The surface this binder covered was a mixed patch: the end of one helix, the loop after it, the start of a second helix, and the edge of a small sheet beyond. It belongs to a DNA-binding protein from Bacillales, and the binder is a nanobody. Structures and outcomes alike were computed, not measured: every verdict on binding you will hear is a prediction that rests on a score of the modelled interface.

The target sequence: MSNITIHIDETFMNKLIEYKLENLLKNYERQYASVGIKDLVTLTGLSKSTLQNKIVCEPEIVEVTRRIGSRLIYLYPQVLEAYQKVINRIGV
The starting nanobody: QVQLVESGGGLVQPGGSLRLSCAASGSDNIPKAMGWYRQAPGEQRESVASMSSQLYERYADSVKGRFTISRDNAKNTVALQMNSLKPEDTAVYYCHALAKERGDLYEYWGQGTQVTVSS

The predicted pose of the binder on its target:
């Protein structure tokens, strides 16, 4: 059995590290890019009915609302700031 | 299913005024939000003004002080009074609504009405 020596170039390791870091950042951003109405129930503690009747119809939330097919989605984390603006304005 | 029908577009000189109207039909309930978007050729559609069923108004910075949104919940209509019109306001204007259907909230769009501001 001959000896096998593997040489790992410092430049290769740096490029691999950069590639892994970029993918982690992209995945992190995708994980938090948008949320659905069920996620808003969890995040706000309000019922789906309350959210849909009183909260997500307000202009601050509408600005961060998007549609995929027939479903409405909300840009994250932008929807959290919008939610606070609505709550502060309504005075609940 | 909600249907939105716009009216009131047209050709007007700079400094002139137009009033857009949008009627919502086919909904058992008052739309939760109504508003106006616009799109010029080669541009992305942008929000112009919106109003919730609680009558809170919001305007794009470019139209504040010149445009006024109003809403008649009894007739499910929304209007946009556009004053001091500029050539930059030339676009197709779309009515937009959020309305509940079968316990969920959906988005609806009108067909659009052309507004042209030109000498």
């Amino acid at each position: 059995m001959s000896n096998i020596t593997i040489h790992i170039d410092e430049t290769f390791m740096n490029k691999l590290i950069e590639y892994k870091l970029e993918n982690l950042l992209k995945n992190y951003e995708r994980q938090y890019a948008s949320v659905g109405i069920k996620d808003l129930v969890t995040l706000t503690g309000l019922s789906k009915s309350t959210l849909q009747n009183k909260i997500v119809c307000e202009p601050e939330i509408v600005e961060v609302t998007r549609r995929i097919g027939s479903r409405l989605i909300y840009l994250y984390p932008q929807v959290l700031e919008a939610y606070q603006k609505v709550i502060n304005r309504i005075g609940v | 299913q909600v249907q939105l029908v716009e009216s009131g577009g047209g050709l007007v000189q700079p400094g002139g005024s137009l009033r857009l109207s949008c009627a919502a039909s086919g909904s058992d309930n008052i739309p939760k939000a109504m508003g106006w978007y616009r799109q010029a050729p080669g541009e992305q559609r942008e929000s112009v003004a919106s109003m919730s069923s609680q009558l809170y108004e919001r305007y794009a910075d470019s139209v504040k002080g010149r445009f006024t949104i109003s809403r008649d919940n009894a007739k499910n209509t929304v209007a946009l009074q556009m004053n001091s019109l500029k050539p930059e306001d030339t676009a197709v204007y779309y009515c937009h609504a959020l309305a509940k259907e079968r316990g969920d909230l959906y988005e609806y769009w009108g067909q659009g009405t052309q507004v042209t501001v030109s000498s």

Residues are numbered sequentially along each chain. On the target, Lys48, Gln52, Asn53 and Lys54 lay on the first helix, Val56, Cys57 and Glu58 in the loop, and Pro59, Glu60, Val62 and Glu63 on the second helix. Arg67 and Leu72 sat on strands, with Ser70 between them. In the starting model, the binder's first loop placed Lys32 and Ala33 against Cys57. Its second loop set Ser52, Gln54, Tyr56 and Arg58 along the stretch from Lys54 to Glu63. Its third loop brought Lys100, Asp104, Leu105 and Glu107 to the helix and the sheet. That was our first reference, and a design replaced it only when predicted to bind better.

The first design carried the replacement E107D, in the third loop, and was predicted to weaken binding. Glu107 had paired its negative charge with the target's Arg67. Asp107 kept that salt bridge and also touched Leu72, so the contacts don't show the loss; the shorter side chain may simply have suited the spot less well.

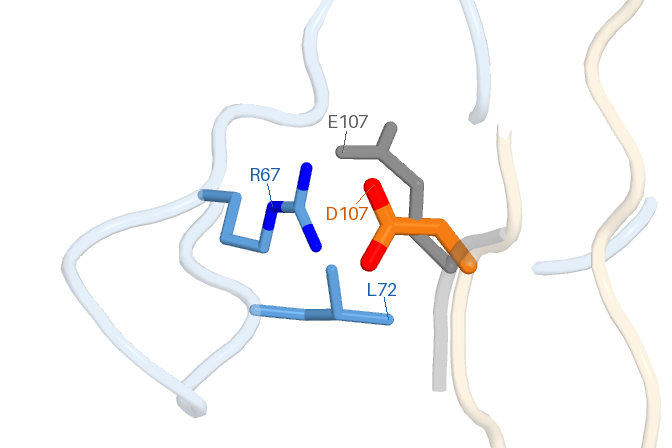
E107D in the binder, old side chain gray and new one orange, beside the target's Arg67 and Leu72 in blue. Here and below, any dashes link polar atoms that lie close in one sampled model; some don't hold up in repeat predictions, and the text doesn't count them.

The second design had L98P, also in the third loop, and was inferior by the score, by a wide margin. Leu98 had only grazed Val56, Cys57, Val62 and Leu72 on the target. With Pro98 the model offered no reliable placement at the interface. Proline stiffens a backbone, which may have disturbed the loop.

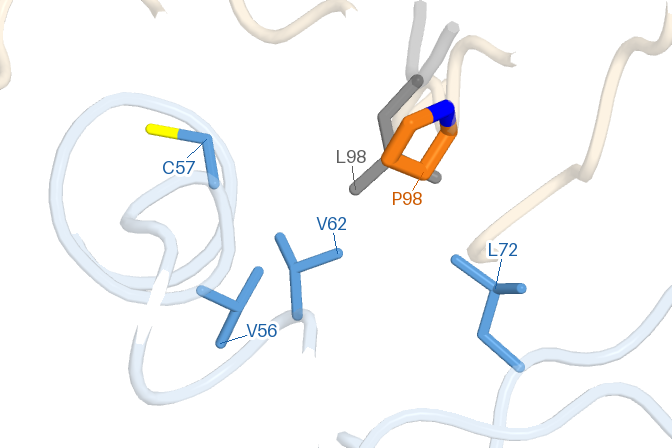
L98P laid onto the earlier design's pose, near the target's Val56, Cys57, Val62 and Leu72.

Next came S53N, in the second loop, expected to leave affinity about unchanged. Ser53 had no lasting contact with the target, and Asn53 in the binder added only a light touch on Cys57, probably too little to matter.

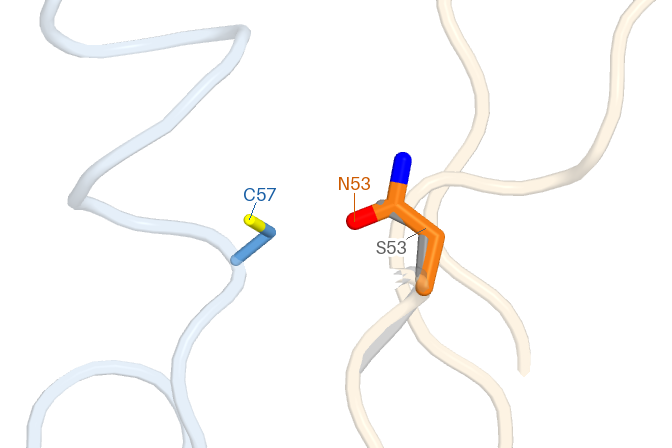
S53N in the binder, with the target's Cys57.

The fourth design tested K32R in the first loop and performed on a par with the reference in silico. Lys32 had rested against the target's Asn53 and Cys57. Arg32 did the same and added a hydrogen bond to Asn53. Both side chains are long and positively charged, which may be why the swap was tolerated.

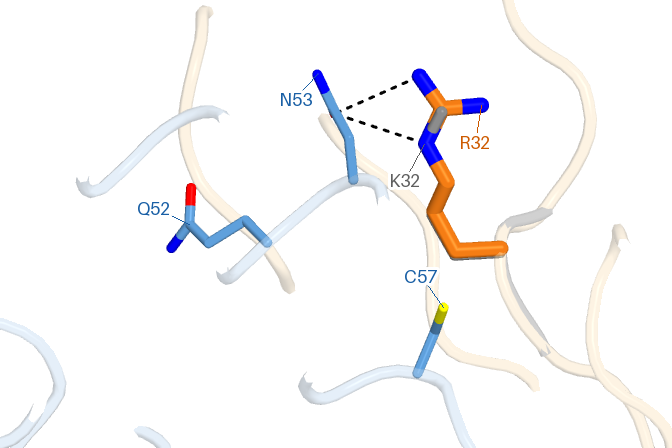
K32R in the binder, with the target's Gln52, Asn53 and Cys57.

The fifth design combined S52R in the second loop with G103L in the third, and was predicted to diminish binding severely. Ser52 had hydrogen-bonded to the target's Glu58, while Gly103 had brushed Lys48 and Gln52. Neither new residue could be placed with confidence. Both were much bulkier than what they replaced, so crowding is a fair guess, but the pair can't be separated.

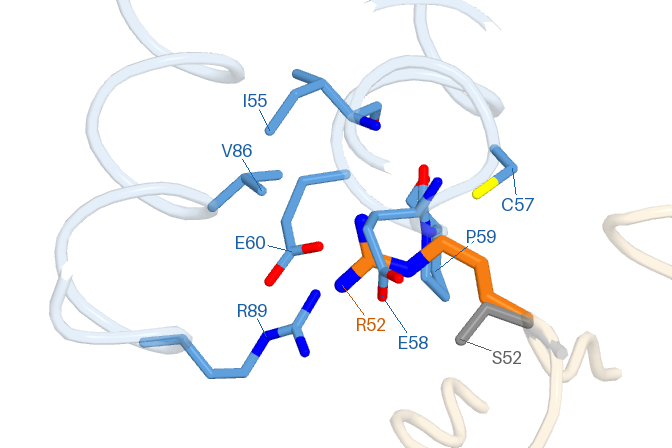
S52R laid onto the earlier design's pose, around the target's Ile55, Cys57, Glu58, Pro59, Glu60, Val86 and Arg89.

Then L105N, in the third loop, which was expected to reduce affinity greatly. Leu105 had lain against the target's Gln52 and Leu72. Asn105 had no dependable pose. A polar side chain is a poor partner for a greasy one such as Leu72, and that may be the cost here.

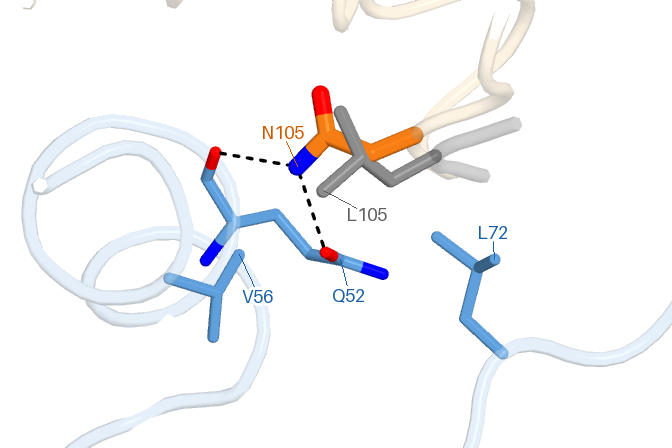
L105N in the binder, with the target's Gln52, Val56 and Leu72.

The seventh design paired K32H with S50V, one in each of the first two loops, and underperformed the reference in silico. His32 still met Asn53 and Cys57 and gained a hydrogen bond to Asn53. Val50 settled on Pro59 and Val62, where Ser50 had merely skimmed Pro59. On contacts alone this looked like a gain, so they don't explain the result, and neither replacement can be singled out.

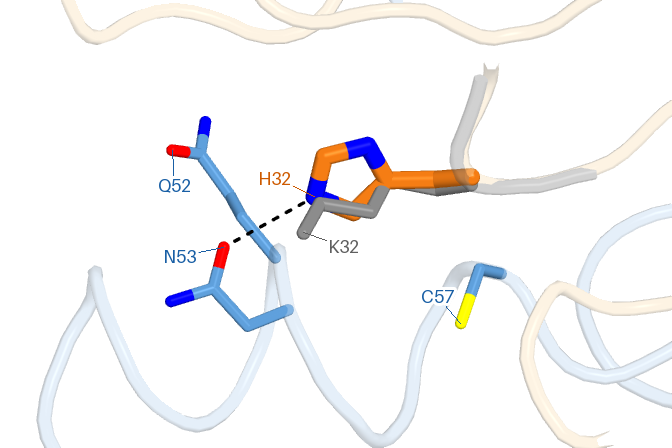
K32H in the binder, with the target's Gln52, Asn53 and Cys57.

The eighth put a large aromatic at the same second-loop position, S50F, and was predicted to bind about as well as the reference. Phe50 pressed against the target's Cys57, Pro59 and Val62, and Leu98 and Leu105 both closed in on Cys57. Meanwhile Lys32 lost its contact with Asn53, and Ala33 its contact with Cys57. The gains and losses may have cancelled.

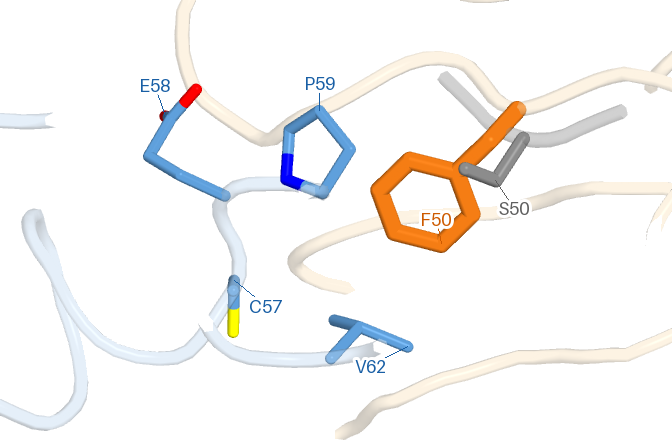
S50F in the binder, with the target's Cys57, Glu58, Pro59 and Val62.

The ninth design returned to Ser52 with S52H, this time alone, and was far inferior by the score. The serine's hydrogen bond to the target's Glu58 had no trustworthy counterpart, because His52 could not be placed with confidence. Histidine is much larger than serine, and there may have been little room for it.

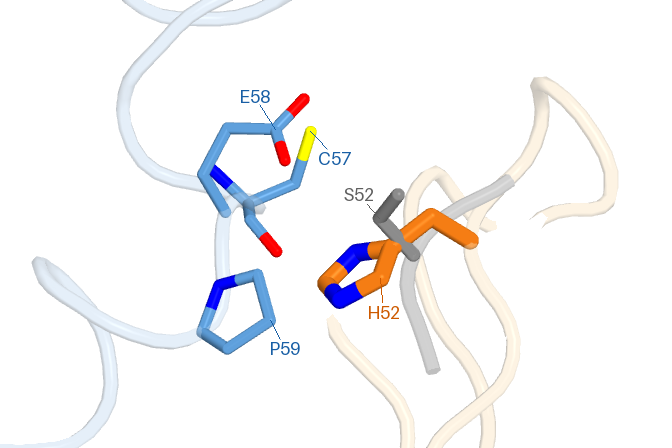
S52H in the binder, with the target's Cys57, Glu58 and Pro59.

The tenth joined K32V in the first loop to K100L in the third, and was predicted to weaken binding heavily. The reference's Lys32 touched Asn53 and Cys57, and its Lys100 touched Gln52 and hydrogen-bonded to Asn53. Neither replacement gave a reliable pose. Two positive, polar groups had become greasy ones beside a polar stretch of helix, a plausible cause, though the shares are unknown.

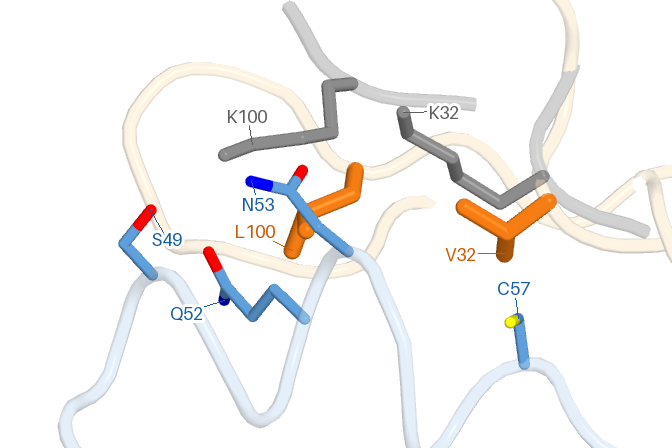
K32V and K100L laid onto the earlier design's pose, with the target's Ser49, Gln52, Asn53 and Cys57.

The eleventh design had a single replacement in the second loop, E57S. It was predicted to strengthen binding, and became the new reference. Glu57 had made no steady contact, and Ser57 only brushed the target's Pro59, so contacts explain little. Pro59 is flanked by Glu58 and Glu60, however, so removing a negative charge nearby may have eased repulsion.

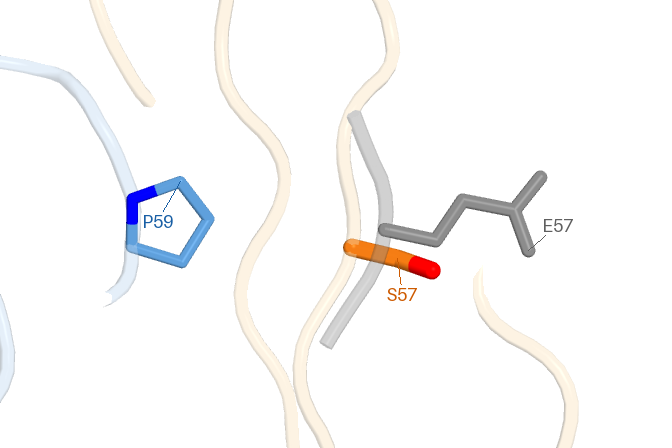
E57S in the binder, with the target's Pro59.

With E57S carried forward, the twelfth design added K32S, and was expected to reduce affinity sharply. Ser32 lost the lysine's hold on Asn53 and kept only faint touches on Gln52 and Cys57. A short, uncharged side chain probably could not fill the lysine's place.

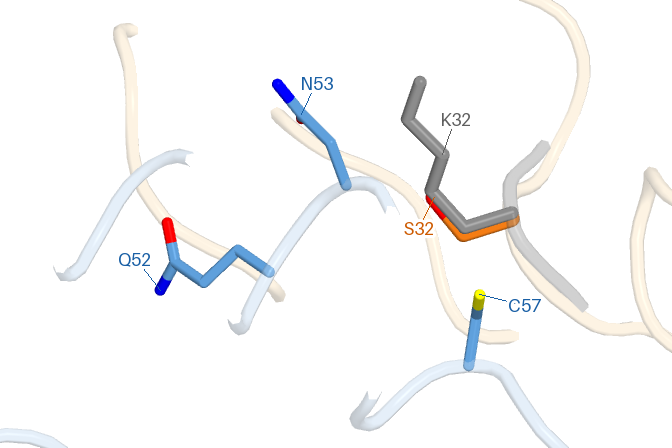
K32S in the binder, with the target's Gln52, Asn53 and Cys57.

The thirteenth brought E107Y to the third loop, and underperformed badly in silico. Tyr107 rested on the target's Arg67 and Leu72, and its backbone hydrogen-bonded to Arg67, but the salt bridge was gone. Arg58 and Leu98 gained contacts, while Lys32 lost Asn53. The missing negative charge is the likeliest reason.

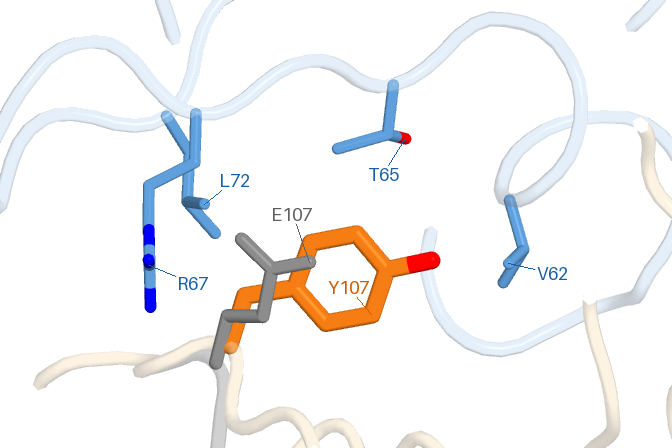
E107Y in the binder, with the target's Val62, Thr65, Arg67 and Leu72.

The fourteenth reversed the charge at that position, E107R, and was predicted to diminish binding by a large margin. The side chain of Arg107 turned to the backbone of the target's Thr65, while its own backbone bonded to Arg67. Tyr106 also gained a contact with Ser70. An arginine near an arginine invites repulsion, where the glutamate had offered attraction.

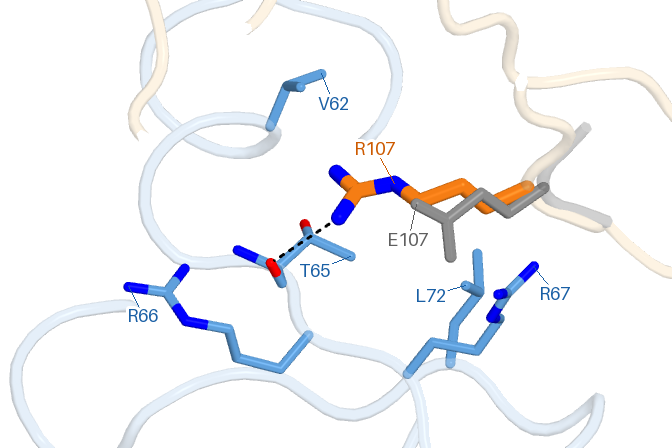
E107R in the binder, with the target's Val62, Thr65, Arg66, Arg67 and Leu72.

The fifteenth design made two replacements, A33S in the first loop and Y56H in the second. It was superior by the score, and both joined E57S in the reference. Ser33 touched the target's Cys57 more lightly than Ala33 had, and grazed Val62. His56 kept the tyrosine's contacts with Pro59 and Arg89 and added a hydrogen bond to Glu58, while Gln54 gained one to the backbone of Lys54. The new polar contact with Glu58 may have helped, but the two replacements were never tested apart.

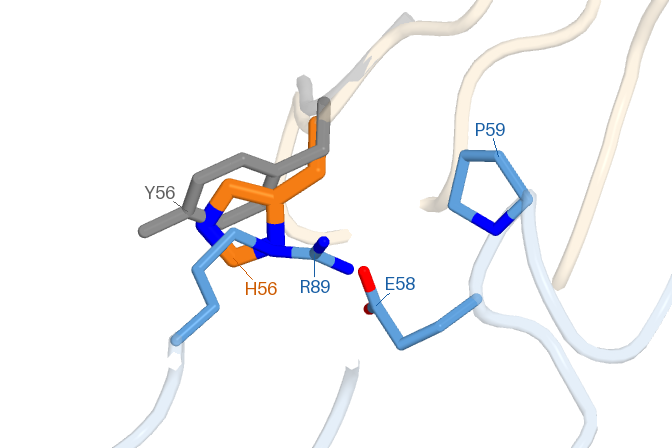
Y56H in the binder, with the target's Glu58, Pro59 and Arg89.

The sixteenth repeated E107D on this newer reference, and again it was predicted to weaken binding. As before, Asp107 held the salt bridge to Arg67 and added Leu72. The charge survived, so the shorter reach remains the simplest suspect.

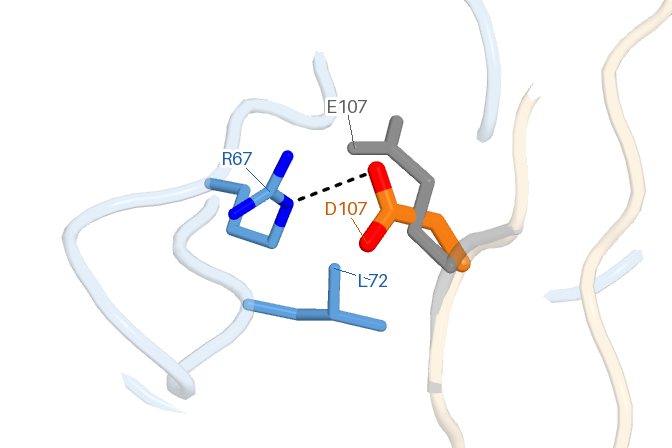
E107D in the newer reference, with the target's Arg67 and Leu72.

The seventeenth combined S50Y and Q54M, both in the second loop, and was expected to reduce affinity drastically. Tyr50 lay on the target's Val62. Gln54 had hydrogen-bonded to Glu58 and to the backbone of Lys54; Met54 only grazed Glu58. Methionine's side chain is a poor hydrogen-bonding partner, which may account for much of the loss, though Tyr50 could have contributed.

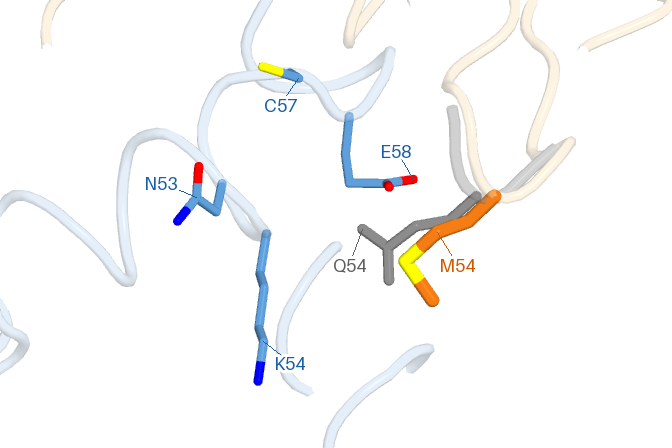
Q54M in the binder, with the target's Asn53, Lys54, Cys57 and Glu58.

The eighteenth joined K32H in the first loop to Y106F in the third, and was inferior by the score. His32 gained a hydrogen bond to Asn53 but lost Cys57. Phe106 made only slight contacts, with Ser70 and Leu72. Elsewhere His56 gained a bond to Arg89, and Leu105 lost Gln52. The contacts point both ways, and the blame can't be divided.

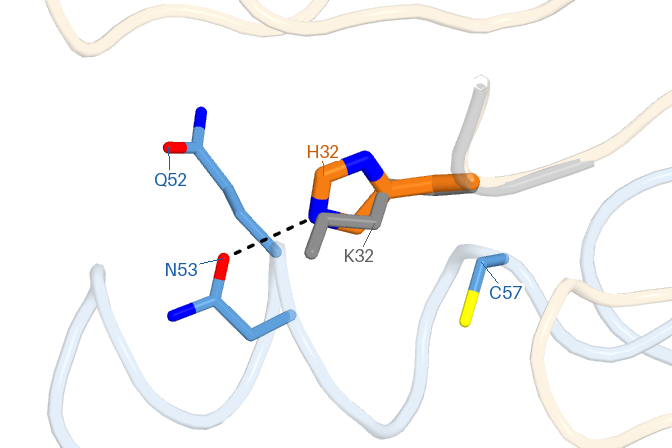
K32H in the binder, with the target's Gln52, Asn53 and Cys57.

The nineteenth design carried R58K, in the second loop, and was predicted to match the reference closely. Lys58 kept the salt bridge to the target's Glu63 and the contact with Pro59, and added Glu60. Lys32 also gained a hydrogen bond to Asn53. Positive charge was preserved, which probably mattered most.

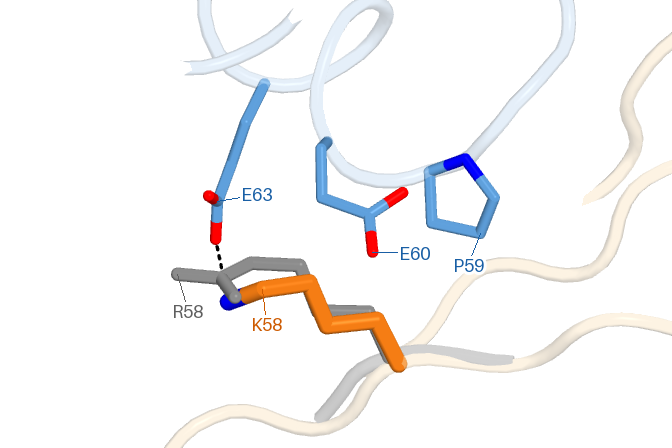
R58K in the binder, with the target's Pro59, Glu60 and Glu63.

So the best design overall was the starting nanobody with A33S, Y56H and E57S, predicted to bind far more strongly than the start.

The best design: QVQLVESGGGLVQPGGSLRLSCAASGSDNIPKSMGWYRQAPGEQRESVASMSSQLHSRYADSVKGRFTISRDNAKNTVALQMNSLKPEDTAVYYCHALAKERGDLYEYWGQGTQVTVSS

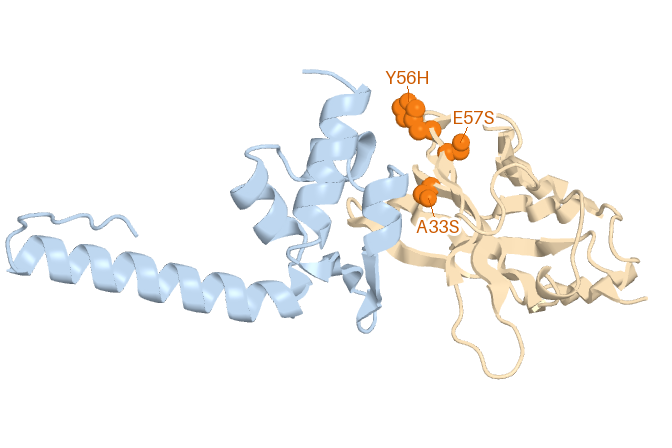
The whole complex, target pale blue and binder pale orange, with the side chains that differ from the start as orange spheres.

What, then, does this target want from a binder? At 32, the predictions favor a long, positive side chain facing Asn53 and Cys57: arginine matched lysine, serine failed badly, and histidine and valine appeared only in weaker pairs. At 52, they favor keeping the small serine at Glu58 and avoiding bulk. At 54, glutamine's hydrogen bonds look worth keeping, though methionine was tried only alongside another change. At 56, histidine suits Glu58, Pro59 and Arg89, with its credit shared with Ser33. At 57, serine is favored over glutamate. At 58, a positive charge answers Glu63, from either arginine or lysine.

In the third loop, Leu105 should stay greasy against Leu72, and proline is best avoided at 98. Position 107 calls for a negative charge facing Arg67, with glutamate favored over aspartate, and tyrosine and arginine both much worse. Lys100, by Gln52 and Asn53, was changed only together with Lys32, and Asp104, which pairs with Lys48, was never changed, so their importance is read from contacts alone. Position 50 accepted phenylalanine without gain, a reminder that more contact did not always mean better predicted binding.